The starting design is an 80-residue minibinder that sits against its target, a phage tail assembly chaperone-like domain-containing protein, mainly through its second and third helices and nearby loops. All structures and binding effects described here are computed, not measured.

Target sequence, possibly a single domain of the protein: MIIEAILKLNPKAEVSVSGDDINTIVWENGTPPIPKEQILAIIPQVELDIALDNLRAKRNKLLADSDYIVLADSTITPAKKSEWMNYRTALRNLTQGLDTIEKVNNVAYPLKPSK

Starting binder: SEEAARAARELRRVLRSLVESPLGRRSIAWALRRRGGFTAEEFVDLVKRYAPDITEEQQKILRDSFRRIPKEKLRELAAQ

Here is the predicted structure of the unmutated complex.
């Protein structure tokens, strides 16, 4: 979390950190030191950012896996195609309102349509 | 070498499929630039933060590739 917190505060930071230990930070190439208190204060947001990024990656894979179904040359019925379009819309909205790690971890995925 | 080039292509392929997060891409680029100060196991642990469902096979590829790829090649990957 320390690296991610530093990079969130200063995307240009050049630092060394060992074992995710705040006491091992070395500021390199003239990078202005960031107070440890400021780094620690942002860690809960970094944890949420990582959890959301991981959920988005999973969501994006499910969208990519279903792309072929909604192509114009698909042979599925119009009713089945609508079910898949609804599924994809639910996926696009999956991360709305998830403002805690608990909400992210407990999110309800839409059910995949049957073949 | 040819082995290093294959390892670099494989590592890039695996990372691109696993890590789409901007924060994750930046953190991993940092790790690739600092191979001498970063163990292969620390690198795999960092990737797992952004791809918690990776397989043991993918973890092995990440470890082996990180150890085998010369620093210059890793820096090229980090710029992408």

On the binder's helix 2, Arg26 rests on target Leu7, and Trp30 covers target Ile3 and Val15. On helix 3, Arg49 forms salt bridges with target Glu4 and Asp20 and a backbone hydrogen bond to Asn54, while Tyr50 hydrogen-bonds to Glu4 and leans on Ile50. In the binder's loops, Ser21 hydrogen-bonds to target Asp53, and Arg34 hydrogen-bonds to Ser16 and pairs with Glu28.

In round 1, the swap R26Q appears to be neutral for predicted binding. Arg26 lies against target Leu7, whereas the shorter Gln only grazes Leu7 and Pro11. Neither the charge nor the full reach of Arg seems essential here, and the starting design is kept.

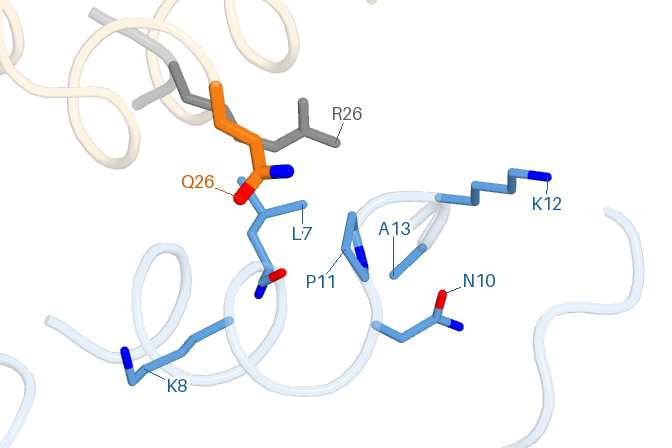
R26Q near target Leu7 and Pro11, with the old side chain in gray, the new one in orange and target residues in blue. Each close-up shows one of several predicted models, with close polar atoms joined by dashes; the description keeps to bonds found in a majority of the models.

If R49Y is introduced in round 2, binding is predicted to weaken. Tyr cannot replace the salt bridges from Arg49 to target Glu4 and Asp20, and the variant has no reliably modelled placement. The lost positive charge is a likely cause, and Arg stays.

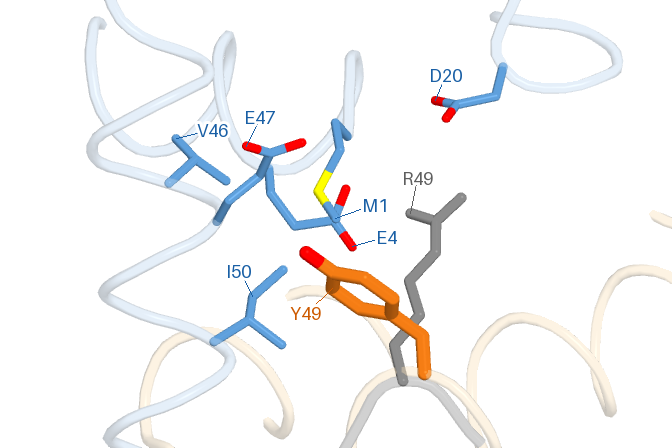
R49Y laid onto the earlier pose, near target Met1, Glu4 and Asp20.

When R34L is applied in round 3, predicted contact with the target weakens. Leu can form neither the hydrogen bond to target Ser16 nor the salt bridge to Glu28, and the binder's position becomes uncertain. This exposed part of the target probably suits a polar partner, and the swap is dropped.

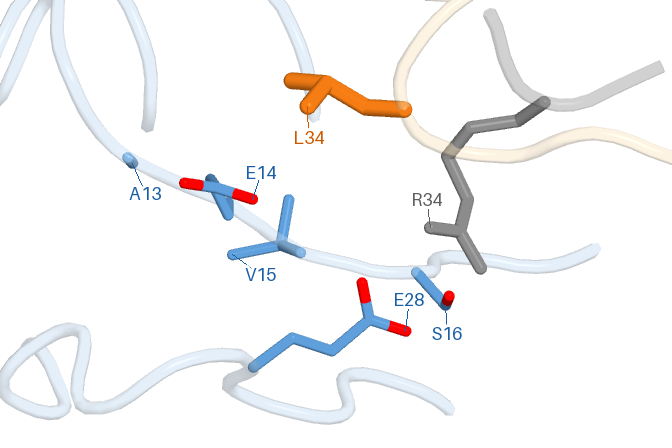
R34L laid onto the earlier pose, near target Ser16 and Glu28.

Per the calculations, R49L in round 4 appears to compromise binding. Leu keeps some of Arg's aliphatic character but offers nothing to target Glu4 or Asp20, and no dependable pose emerges. An aliphatic side chain evidently fails to replace the charge, as the aromatic one does, so Arg49 remains.

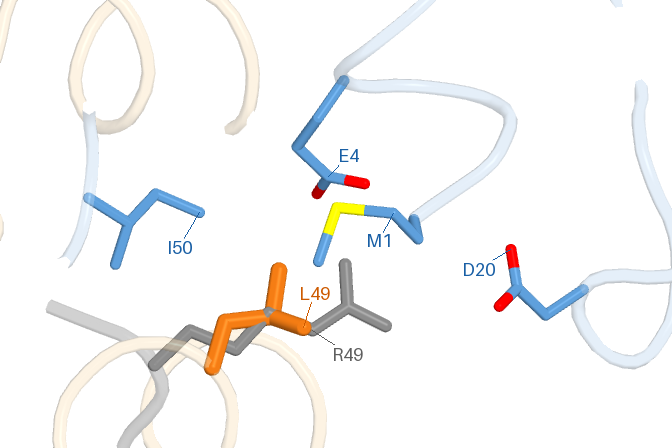
R49L with target Met1, Glu4, Asp20 and Ile50.

If P52Q is introduced in round 5, binding is expected to weaken. Pro52, in the loop after helix 3, only brushes target Asn54, yet the Gln variant cannot be placed with confidence. So light a contact does not explain the loss. Proline's rigidity may help shape the loop, and it is retained.

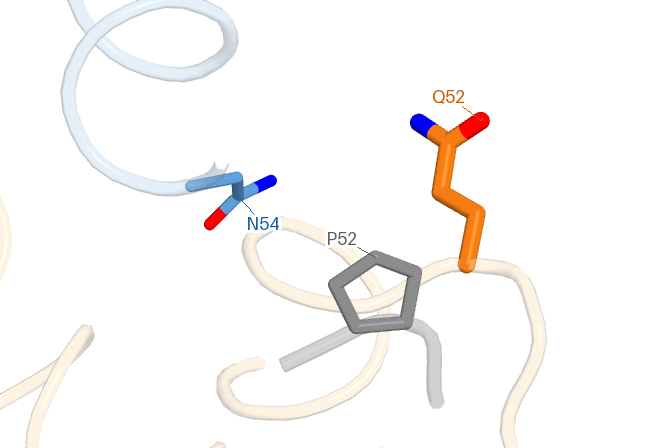
P52Q beside target Asn54.

When S27Q is applied in round 6, the modelled interaction weakens. Ser27, on helix 2, sits just within reach of target Glu4 and Leu7, and with Gln the arrangement of the complex is unresolved. There may be too little room for the longer side chain. The starting design remains the best design so far.

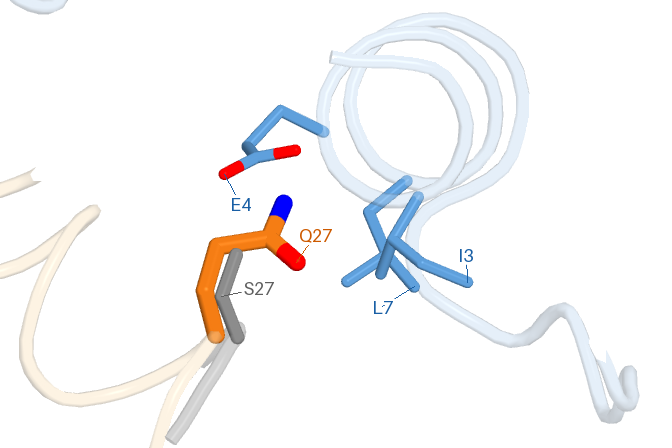
S27Q laid onto the earlier pose, near target Ile3, Glu4 and Leu7.

In round 7, Y50H appears to boost predicted binding by a large margin. His keeps the hydrogen bond to target Glu4 and the contact with Ile50, and also settles against Glu4 itself. The smaller ring plausibly fits more closely while still offering the carboxylate a donor. The gain comes even though binder Arg49 loses its salt bridge to Asp20, and this variant becomes the best design so far.

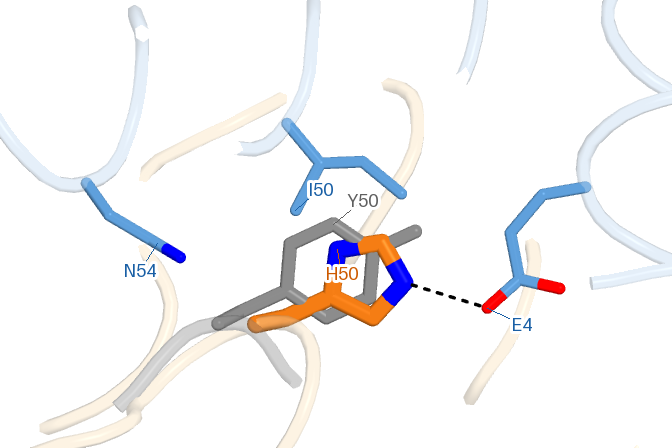
Y50H with target Glu4, Ile50 and Asn54.

If W30N is added in round 8, binding is predicted to improve. Trp30 covers target Ile3, Val15 and Val17 and hydrogen-bonds to the Val15 backbone. Asn instead touches Leu7 and bonds to the backbone of Ala13, while binder Arg26 leaves Leu7. Giving up so much hydrophobic contact would usually be costly, so the contacts do not fully explain the gain. A compact amide may reach the exposed backbone while letting helix 2 sit more comfortably. Asn30 is carried forward with His50.

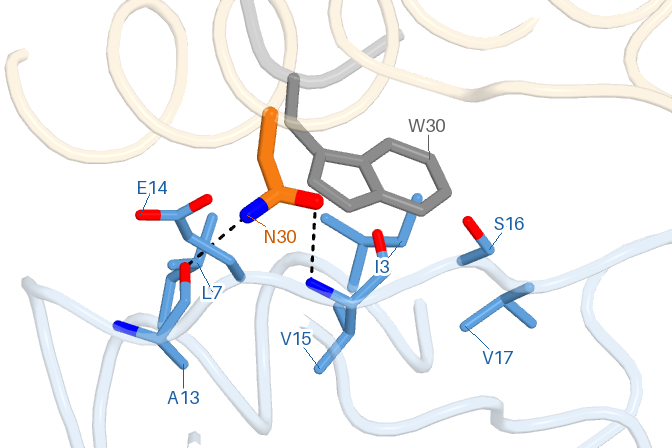
W30N with target Ile3, Leu7, Ala13, Val15 and Val17.

When R35Q is applied in round 9, predicted binding stays about the same. Arg35, in a loop, has no lasting contact with the target, and Gln only skims Glu28 and Asn29. Elsewhere, binder Arg26 regains Leu7 and bonds to its backbone, and Ser27 bonds to Glu4. Against this, Asn30 loses its bond to Ala13, and Arg49 and Pro52 let go of Asn54. These shifts seem to cancel, and the swap is not adopted.

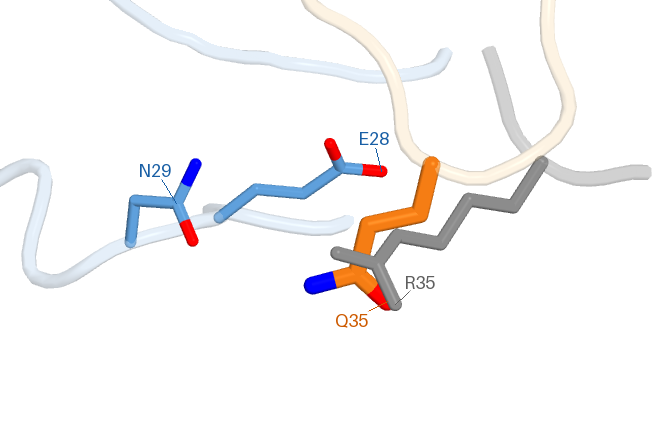
R35Q near target Glu28 and Asn29.

Per the calculations, R49A in round 10 appears to compromise binding severely. In the best design so far, Arg49 lies along target Met1, pairs with Glu4 and makes its backbone bond to Asn54. Ala removes both reach and charge, leaving no trustworthy pose. Together with the Tyr and Leu results, this points to the positive charge near Glu4 as an anchor, and Arg is kept.

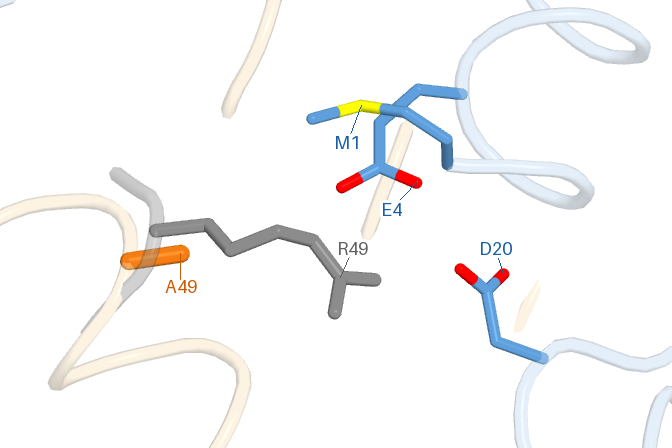
R49A laid onto the earlier pose, near target Met1, Glu4 and Asp20.

If S27L is introduced in round 11, binding is expected to weaken sharply. Ser27 now rests against target Glu4. Leu spreads across Ile3, Glu4 and Leu7, but binder Ser21 loses its hydrogen bond to Asp53 and Arg49 comes off Met1. The added bulk may push the binder out of position, which would also fit the Gln result. More local contact need not make a better interface, and Ser stays.

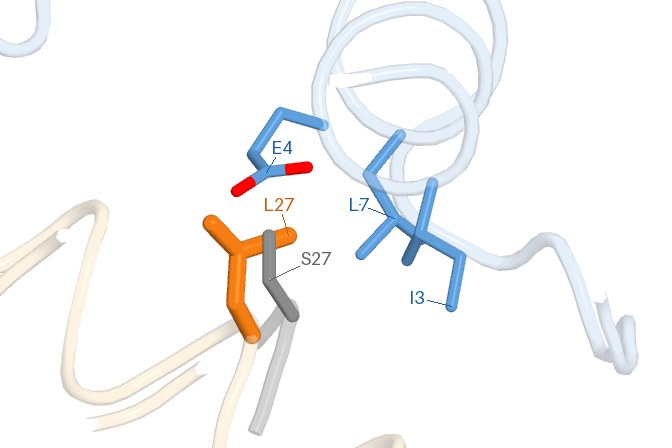
S27L with target Ile3, Glu4 and Leu7.

When L23A is applied in round 12, predicted contact with the target weakens greatly. Leu23, on helix 2, fits against target Leu7 and the side chain of Glu4. With Ala, the binder has no well-defined place on the target. A methyl group is probably too small to fill this space, so Leu23 is retained.

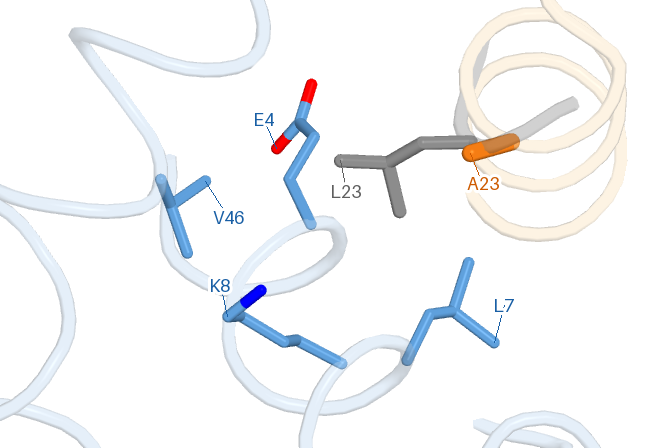
L23A with target Glu4, Leu7, Lys8 and Val46.

In round 13, L46M appears neutral in the predictions. Leu46, on helix 3, is only marginally in touch with target Glu4, and Met makes no consistent contact. Binder Arg34 gains a contact with Val15 while Asn30 loses its bond to the Ala13 backbone. Either hydrophobic side chain seems adequate at this peripheral position, and the best design so far is unchanged.

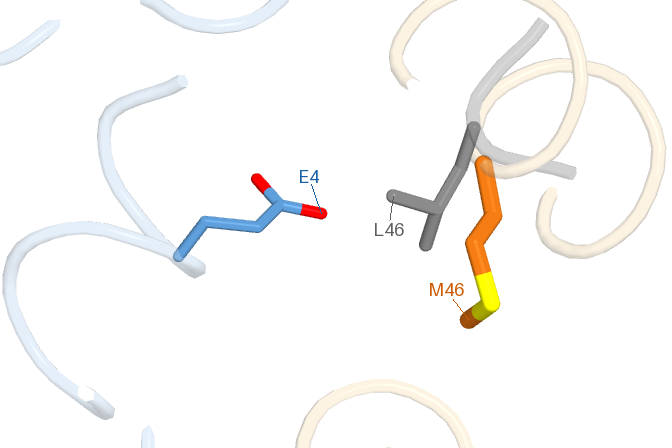
L46M near target Glu4.

If A31E is introduced in round 14, binding is predicted to weaken substantially. Ala31, on helix 2, just reaches target Ile3, and the Glu variant yields no credible pose. A larger, negative side chain probably sits poorly beside that hydrophobic residue and near the acidic Glu4, although size and charge cannot be separated here. Ala stays.

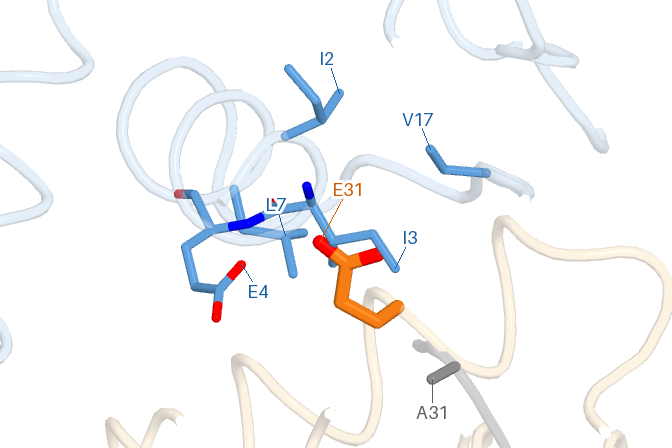
A31E laid onto the earlier pose, near target Ile3, Glu4 and Leu7.

When R34H is applied in round 15, the computed interaction strengthens. By this stage Arg34 merely rests on target Ser16, without its original salt bridge. His hydrogen-bonds to Glu14 and lies against both Glu14 and Glu28. Binder Asn30 trades its Ala13 bond for contact with Val15, and Phe38 gains contact with Ser16. Unlike the Leu tried earlier, His offers a hydrogen-bond donor, which likely suits this acidic patch. His34 joins Asn30 and His50 in the best design so far.

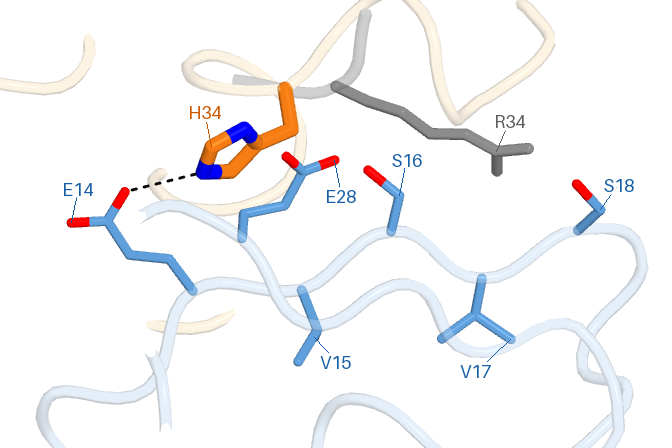
R34H with target Glu14, Ser16 and Glu28.

Per the calculations, H50Y in round 16 appears to compromise binding heavily. The restored Tyr touches target Ile50 and Asn54 and makes a backbone bond to Asn54, but lacks the hydrogen bond and close fit that His has with Glu4. Binder Leu23 slips from Glu4 and Leu7 to Lys8, and Asn30 leaves Val15. New bonds from Arg26 to the Leu7 backbone and from Ser27 to Glu4 do not compensate. The larger ring seems to shift the whole interface, and His50, preferred in both backgrounds, is kept.

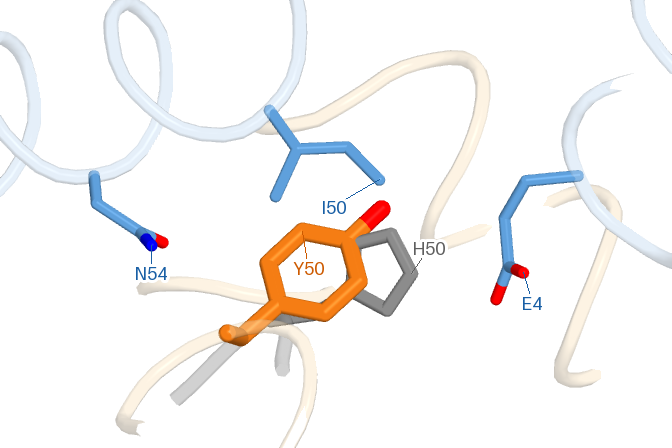
H50Y with target Glu4, Ile50 and Asn54.

If F38L is introduced in round 17, binding is expected to stay about the same. Phe38, in a loop, lies against target Ile3 and Ser16, whereas Leu only brushes Ile3 and Val17. Binder His34 gains contact with Val15 and the Gly37 backbone bonds to Ser18, while Arg33 leaves Glu14. These adjustments may offset the loss of the ring, and the swap is not carried forward.

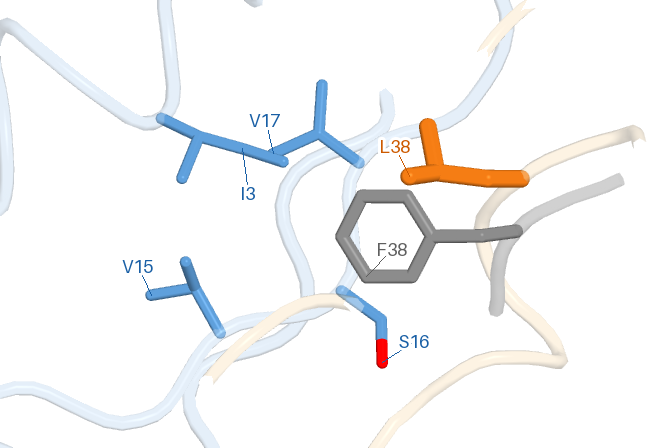
F38L with target Ile3, Ser16 and Val17.

The best design overall is the one from round 15, carrying W30N, R34H and Y50H. It has a confidently modelled interface and is predicted to bind far better than the starting design.

Final binder: SEEAARAARELRRVLRSLVESPLGRRSIANALRHRGGFTAEEFVDLVKRHAPDITEEQQKILRDSFRRIPKEKLRELAAQ

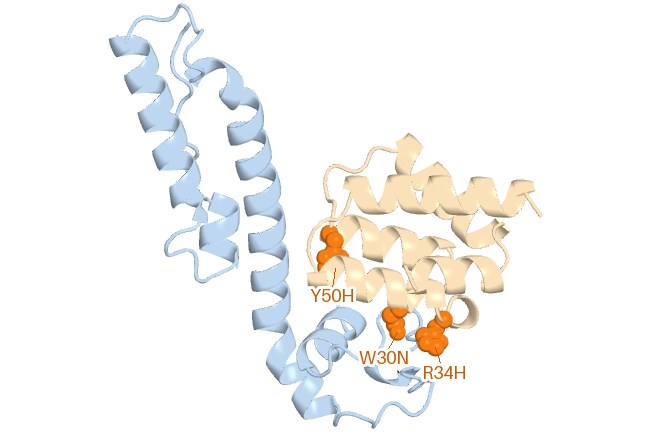
The final complex, with the target in pale blue, the binder in pale orange and the side chains that differ from the start as orange spheres.

The predictions favor a binder that surrounds target Glu4 with a long, positive side chain at position 49, a compact hydrogen-bonding ring at 50 and a substantial hydrophobic side chain at 23. In the final design these are Arg49, which also reaches Met1, His50, which also meets Ile50, and Leu23, which also meets Leu7. Along the target's stretch from Glu14 to Gly19, modest polar side chains do well at binder positions 30 and 34, with Asn30 bonding to the Val15 backbone and His34 to Glu14. Binder Arg33, Phe38 and Glu42 extend this surface, and Ser21 touches target Asp53, although of these only Phe38 is varied.

The predictions also favor small residues at binder positions 27 and 31, facing the target's first helix, and Pro at 52, beside target Asn54. Positions 26, 35, 38 and 46 tolerate the substitutions tried without a clear gain. The changes to avoid are removing the charge at 49, shrinking Leu23, enlarging Ser27, placing Glu at 31, Leu at 34 or Gln at 52, and returning to the bulkier Trp at 30 or Tyr at 50.